The site on KhpA, an RNA-binding protein from Marinococcus, is crowded with carboxylates, with tyrosines and basic side chains among them. An antibody Fv covering it must replace the water around these charges with partners of its own. All structures and outcomes here are computational predictions, and none has been checked by experiment.

Target: MKSFAYIILERIVDYPDDINMTESEENGRLLIEVRVHPEDAGKVIGRQGKTIQAVRTLLQAKASAEGKNVRLTLLNDQK

Starting Fv: VH: QVQLQQPGSELVRPGASVKLSCKASGYTVNNYATHWVKQRPGQGLEWIGNIRAFIDSTNYNEKFKRKATLTVDTSSNTAYMELSSLTSEDSAVYFCTVLSRGYWGQGTSVTVSS VL: DVVMTQTPLSLPVSLGDQASISCRSSQSLLNDNGVTLLHWYLQKPGQSPKLLIYKVSKRFSGVPDRFSGSGSGTDFTLKISRVEAEDLGVYFCSQDQQRPITFGGGTKLEIK

This is the structural model for those sequences.
């Protein structure tokens, strides 16, 4: 699931080399936590959160096809 | 404050190998790609490659693919570059850098001498 | 590989002059989202390169506003409106749009 998220984010950001992700699993729920370059955070979120919601929707579709749930969180605490 | 600490110089013999260190402080080495750059006098700057320790990904300039090996030790927060089969053409200053953030080490001057 | 060509190789100036350095890429650096990863560095003798300008025209933190970058596609320019002694050294452009990352050959800014 992490690799699929990376492919999507790579097309959005300016600094793909600075995409950082963790993936963990809790009772069939996948948690993907993402950090990107500080200048890319706004691009990942998008206007009114539309971009990050589209990414979440794609991840949820893939996870559902595998019988799992997924949650994506953007952890950019450096602004 | 961010620092990338590199040893100042290495003197090595032709045919040997050397492992150059780049100790990061002020950030976690997994957070950003570490790049390596070669500078010979009069030759400008050449990108050797990078390592993204978080996803275990290395990317090499084809020119250096058989010369350099990039690794990271996350427990010591240190990036490494090993240069093998050294020749006089490998005598240069080697920088580690986080290009996207403008962080640069001060460089290690490698001299290959018989 | 994207070849980055800088001109001039040497640029003698007097303090207070305007300086202009050209960087030309062998391929367009424009991507689908209109972003160009073209950067400028200054390297003083015995030091590492220091980032001055990123993404063509954005000044890096702490860089004086006498430095400006412009250009698009294949042609890029760094300007220094009033050269000071601390500006002397070798300037490099670089591109991070395509792998391998490549650098211009450098322009030495020096006092005439």
């Amino acid at each position: 699931m992490k690799s699929f998220a990376y492919i999507i984010l790579e097309r959005i950001v300016d600094y793909p080399d600075d995409i950082n992700m963790t993936e963990s699993e809790e009772n069939g729920r996948l948690l993907i936590e993402v950090r990107v370059h500080p200048e890319d955070a706004g691009k990942v979120i998008g206007r009114q959160g539309k971009t990050i919601q589209a990414v979440r929707t794609l991840l949820q579709a893939k996870a559902s096809a595998e019988g799992k749930n997924v949650r994506l969180t953007l952890l950019n605490d450096q602004k | 404050q961010v620092q990338l600490q590199q040893p100042g110089s290495e003197l090595v013999r032709p045919g040997a190998s050397v492992k150059l260190s780049c100790k990061a402080s002020g950030y976690t080495v997994n957070n950003y790609a570490t790049h390596w750059v070669k500078q010979r006098p009069g030759q400008g700057l050449e990108w050797i490659g990078n390592i993204r320790a978080f996803i275990d990904s290395t990317n090499y300039n084809e020119k250096f693919k058989r010369k350099a090996t990039l690794t990271v030790d996350t427990s010591s927060n240190t990036a490494y570059m090993e240069l093998s089969s050294l020749t006089s053409e490998d005598s240069a200053v080697y920088f580690c850098t986080v290009l996207s953030r403008g962080y640069w080490g001060q460089g290690t001057s490698v001299t290959v001498s018989s | 590989d994207v070849v980055m060509t800088q001109t001039p190789l040497s640029l003698p100036v007097s303090l207070g002059d305007q300086a202009s350095i050209s960087c030309r890429s062998s391929q367009s650096l424009l991507n689908d989202n209109g972003v160009t990863l073209l950067h400028w560095y200054l390297q003083k003798p015995g030091q590492s390169p220091k980032l001055l300008i990123y993404k063509v025209s954005k000044r890096f933190s702490g860089v004086p506003d006498r430095f400006s970058g412009s250009g698009s596609g294949t042609d890029f320019t760094l300007k220094i409106s009033r050269v000071e002694a601390e500006d002397l050294g070798v300037y490099f452009c670089s591109q991070d749009q395509q792998r391998p990352i490549t650098f211009g050959g450098g322009t030495k800014l020096e006092i005439k």

Binder residues carry H: (heavy chain) or L: (light chain), and unprefixed residues are the target's. Numbering is sequential along each chain. Each mutant is built on the working design, the best so far, and compared with it.

## Mutant 1

With H:Tyr32Glu, H:Phe54Tyr and L:Asp32Ser in place, the binder is predicted to fall far short of the working design. Originally, H:Tyr32 (CDR-H1) lies against Asp18, H:Phe54 (CDR-H2) covers Asn20 to Thr22, and L:Asp32 (CDR-L1) pairs with Arg11. The mutant has no reliable pose, but glutamate beside Asp18 plausibly brings repulsion.

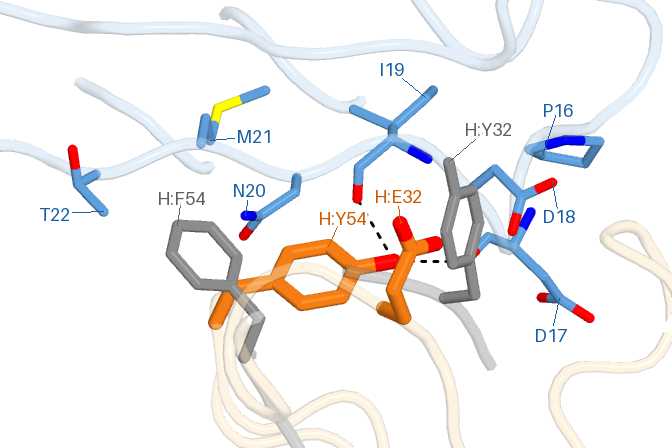
H:Phe54Tyr and H:Tyr32Glu beside Pro16 to Thr22, with old side chains gray, new ones orange and target residues blue. The close-ups each come from a single predicted structure, whose polar contacts are dashed; the discussion ignores those that don't recur across predictions.

## Mutant 2

Against KhpA, H:Arg52Ile, H:Ile55Trp and L:Leu37Asn make for a far worse predicted binder. In CDR-H2, H:Arg52 hydrogen-bonds to the Pro16 backbone and rests on Asp17, while H:Ile55 grazes Tyr6. L:Leu37 (CDR-L1) brushes Asp14. Isoleucine cannot supply arginine's hydrogen bond, though the uncertain pose leaves the cause open.

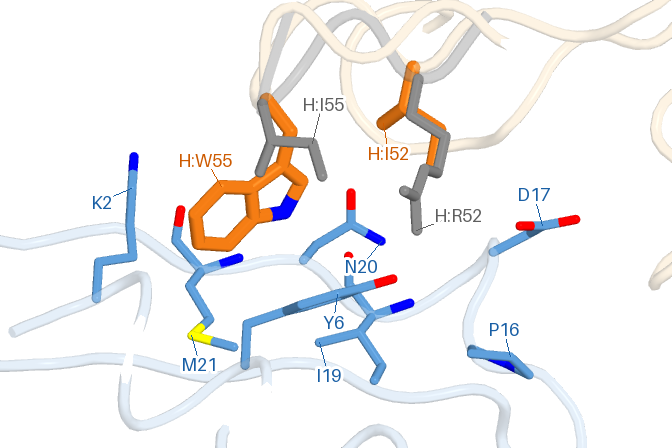
H:Arg52Ile and H:Ile55Trp laid onto the earlier pose, near Tyr6, Pro16 and Asp17.

## Mutant 3

Carrying H:Tyr32His, H:Asn50Phe and L:Lys55Arg, the binder is expected to bind far worse. The model cannot place it confidently. Phenylalanine removes the hydrogen bond from H:Asn50 (CDR-H2) to Asp17, and histidine shrinks the ring against Asp18. Arginine keeps the charge with which L:Lys55 (CDR-L2) bridges Asp14 and Glu39, but may fit differently.

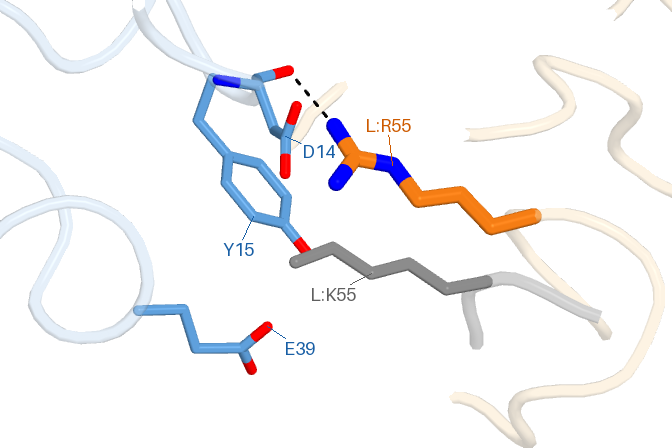
L:Lys55Arg with Asp14, Tyr15 and Glu39.

## Mutant 4

The predicted affinity with H:Arg52Lys, L:Val35Pro and L:Tyr54Phe shows a steep decline. No dependable pose emerges. Lysine lacks arginine's broad hydrogen-bonding head, proline constrains CDR-L1 where valine meets Asp14, and phenylalanine drops the hydroxyl that framework L:Tyr54 offers Glu39. Any of these could matter.

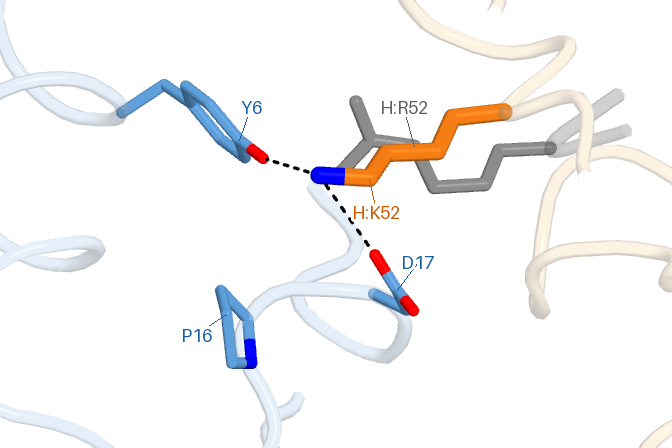
H:Arg52Lys with Tyr6, Pro16 and Asp17.

## Mutant 5

Introduced together, H:Arg52His and L:Val35Lys are a major setback for predicted binding. Lysine might complement Asp14, but histidine is shorter than arginine and mostly neutral, so it may serve Pro16 and Asp17 poorly. The placement is too uncertain to test either idea.

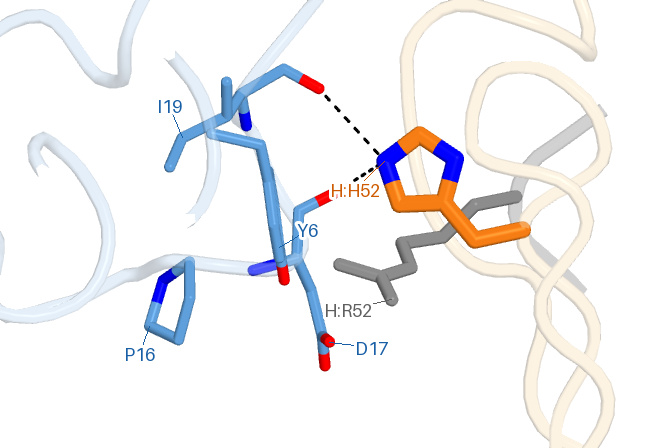
H:Arg52His with Tyr6, Pro16, Asp17 and Ile19.

## Mutant 6

The pair H:Ala33Val and L:Asp32Tyr is modelled as a large regression. H:Ala33 (CDR-H1) sits against Asp17 and bonds to Asp18 through its backbone, so a branched side chain may crowd it. Tyrosine also gives up the Arg11 salt bridge. The complex has no settled pose.

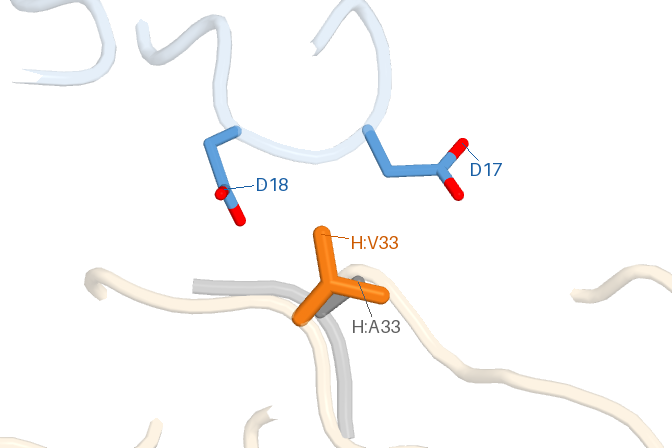
H:Ala33Val laid onto the earlier pose, beside Asp17 and Asp18.

## Mutant 7

With H:Asn30Tyr alone, the binder appears to underperform the working design in the prediction. This CDR-H1 asparagine only skims Asn20, yet the mutant loses a trustworthy pose. The ring may be too bulky, though so faint a contact explains little.

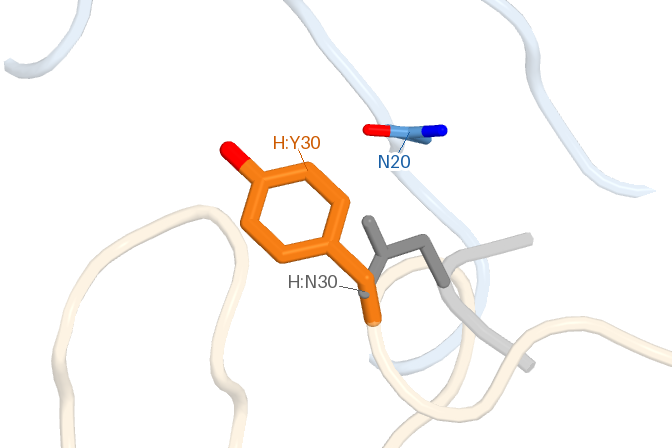
H:Asn30Tyr beside Asn20.

## Mutant 8

H:Phe54Val makes for a better predicted binder and enters the working design. Phenylalanine spreads over Asn20, Met21 and Thr22, whereas valine rests on Asn20 alone, and the H:Asn30 backbone gains a hydrogen bond to Asn20. The smaller side chain perhaps lets the heavy-chain loops settle against this strand.

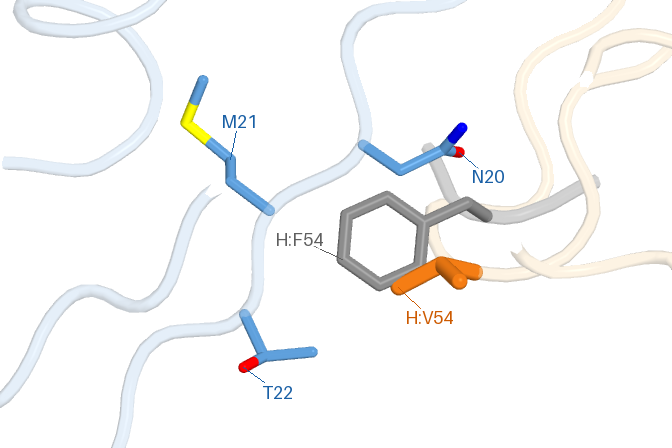
H:Phe54Val with Asn20, Met21 and Thr22.

## Mutant 9

Carrying H:Asn30Thr and L:Ile101Val, the binder is computed to bind worse. Threonine loses the backbone bond to Asn20, and neither residue at L:101 (CDR-L3) steadily contacts the target. H:Asn31 now bonds to Asn20, and H:His35 and the H:Ala33 backbone to Asp17. However, backbone bonds from H:Ala33 to Asp18 and H:Ser100 to His37 disappear, as does H:Arg52 packing on Asp17. This mixed exchange does not clearly explain the decline.

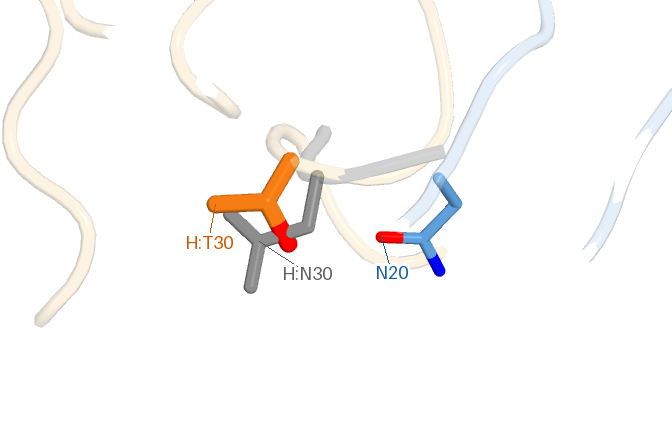
H:Asn30Thr beside Asn20, with the old binder laid onto the new pose.

## Mutant 10

Predicted affinity drops sharply with H:Ser100Val. This CDR-H3 serine lies against Tyr15 and hydrogen-bonds to Asp18 and, through its backbone, His37. Valine yields no credible pose, probably because it puts a bulkier, nonpolar group where a carboxylate needs a donor.

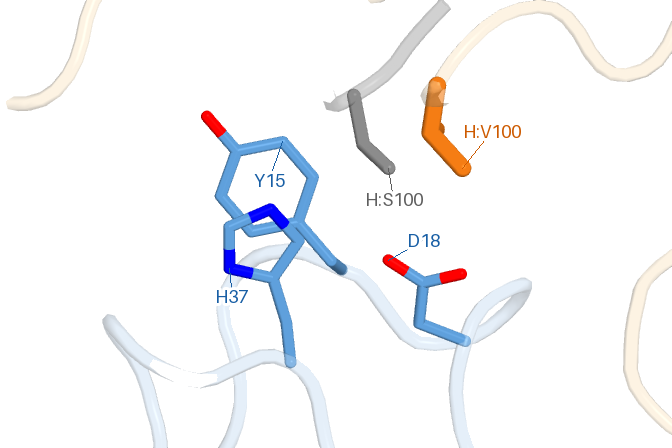
H:Ser100Val with Tyr15, Asp18 and His37.

## Mutant 11

Introduced into this binder, L:Asn33Ser and L:Lys58Pro are a severe setback for modelled binding. L:Asn33 (CDR-L1) lightly touches Ile12 to Asp14 and Lys43, and L:Lys58 (CDR-L2) grazes Glu39. These contacts hardly account for the loss of a clear pose, though proline could distort its loop.

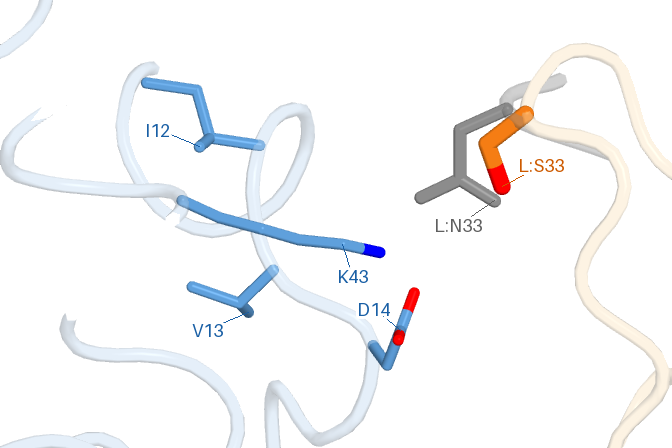
L:Asn33Ser with Ile12, Val13, Asp14 and Lys43.

## Mutant 12

The combination of H:Asn30Thr, L:Leu37Met and L:Arg99Leu is a predicted improvement, and all three are kept. Methionine brushes Asp14 as leucine does. L:Arg99 (CDR-L3) surrenders its salt bridge to Asp17, and H:Asn50 loses its bond there too. The heavy chain gains the same hydrogen bonds as in mutant 9, including those from H:His35 and H:Ala33 to Asp17. Since that mutant shares the threonine and fares worse, the light-chain mutations probably matter, although neither is isolated.

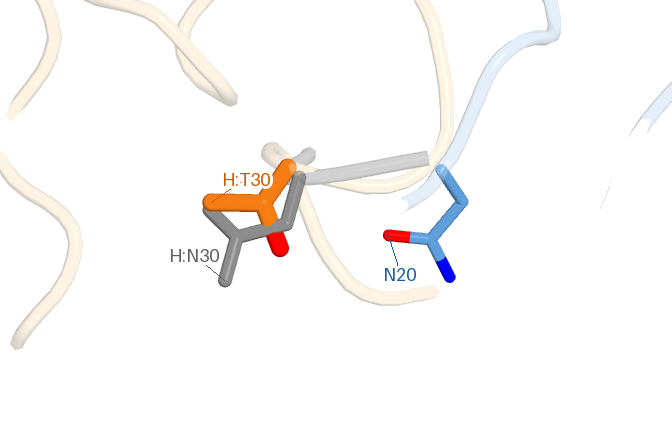
H:Asn30Thr near Asn20, with the previous binder laid onto the new pose.

## Mutant 13

With H:His35Lys, H:Arg52Ser and L:Val35His, the binder is predicted to trail the working design by far. Lysine in CDR-H1 turns a hydrogen bond to Asp17 into a salt bridge, and the new histidine bonds to Asp14. But H:Arg52 by now holds Tyr6 and bridges Glu10 and Asp17, while serine scarcely reaches Asp17. That loss likely outweighs the gains. The backbone bonds from H:Ala33 to Asp17 and H:Val54 to Lys2 also go.

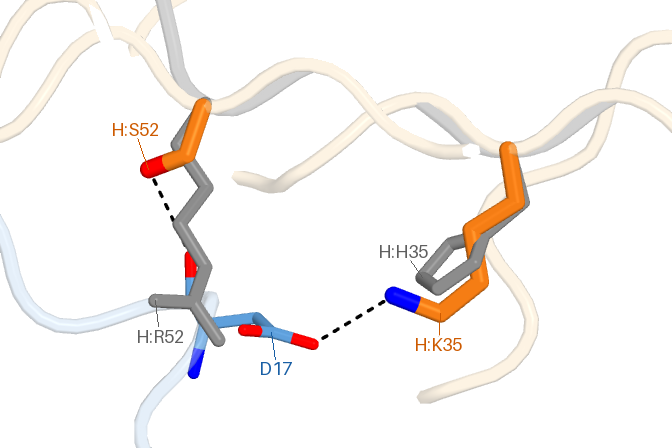
H:Arg52Ser and H:His35Lys around Asp17, with the old binder laid onto the new pose.

## Mutant 14

Against the target, H:Ala33Gly and L:Asp32Asn make for a better modelled binder, and both carry forward. Glycine keeps the backbone-to-backbone bond with Asp17, while H:His35 gains packing on Asp17 and H:Arg52 on Pro16. Removing the methyl may make room, consistent with the poor showing of the valine-containing mutant 6. Asparagine only grazes Arg11, so that salt bridge seems dispensable.

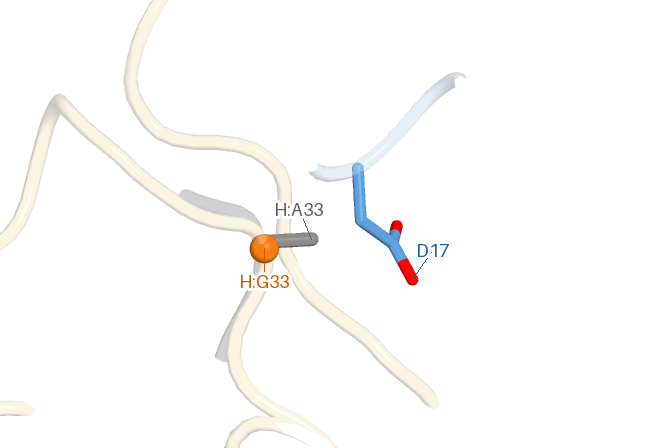
H:Ala33Gly beside Asp17.

## Mutant 15

Carrying H:Gly102Ser and L:Asp96Thr, the binder is expected to bind better, and this becomes the working design. Neither position (CDR-H3 and CDR-L3) has a steady target contact before or after. H:Asn50 regains its bond to Asp17, and H:Arg52 leaves Pro16. L:Asp96 lies near Asp17 in the starting design, so removing its charge may help, but the contacts do not establish this.

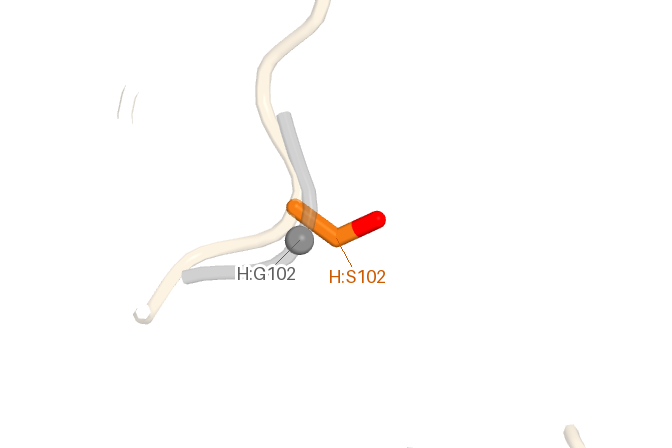
H:Gly102Ser, with no target residue close enough to draw.

## Mutant 16

Predicted affinity with H:Asn31Asp shows no real departure from the working design, which stays as it is. Both side chains hydrogen-bond to Asn20 from CDR-H1, and this neutral amide can plausibly partner either. New contacts from H:Arg52 to Pro16 and L:Lys58 to Glu39 bring no evident benefit.

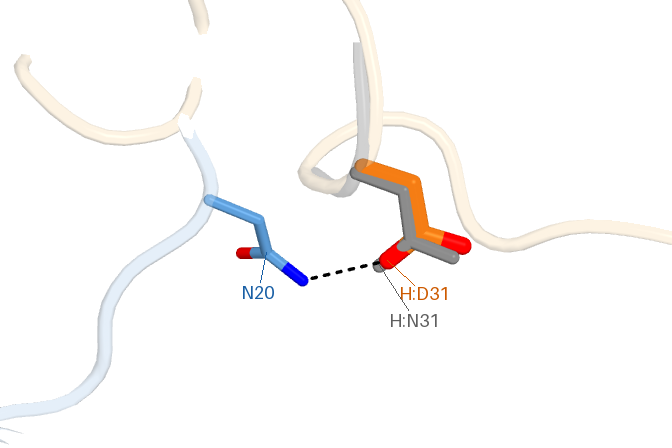
H:Asn31Asp beside Asn20.

## Final design

The best design is mutant 15, with a confidently modelled interface and far better predicted binding than the start. It carries H:Asn30Thr, H:Ala33Gly, H:Phe54Val, H:Gly102Ser, L:Asp32Asn, L:Leu37Met, L:Asp96Thr and L:Arg99Leu.

Final Fv: VH: QVQLQQPGSELVRPGASVKLSCKASGYTVTNYGTHWVKQRPGQGLEWIGNIRAVIDSTNYNEKFKRKATLTVDTSSNTAYMELSSLTSEDSAVYFCTVLSRSYWGQGTSVTVSS VL: DVVMTQTPLSLPVSLGDQASISCRSSQSLLNNNGVTMLHWYLQKPGQSPKLLIYKVSKRFSGVPDRFSGSGSGTDFTLKISRVEAEDLGVYFCSQTQQLPITFGGGTKLEIK

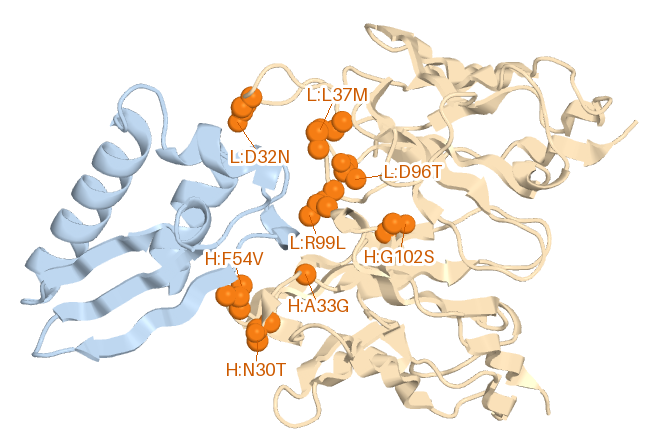
The final complex, with the target pale blue, the binder pale orange and mutated side chains as orange spheres.

## What the target wants

The predictions favor hydrogen-bond donors and cations around the target's acids. Asp17 takes H:His35, H:Asn50, the H:Gly33 backbone and H:Arg52, which also reaches Glu10 and Tyr6. Asp18 takes the small hydroxyl of H:Ser100, the charge of H:Arg101 and the ring of H:Tyr32. Asp14 pairs with the amides L:Asn31 and L:Asn33, Glu39 with the L:Tyr54 hydroxyl, and both with L:Lys55. A compact hydrophobe at H:54 suits Tyr6, Asn20 and Met21, while H:31 accepts asparagine or aspartate.

The clearest things to avoid are valine at H:100 and tyrosine at H:30. Replacing H:Arg52 or enlarging H:33 also looks unfavorable, though both are only tested alongside other mutations. Salt bridges alone are a poor guide, since those from L:Asp32 and L:Arg99 disappear in mutants predicted to bind better.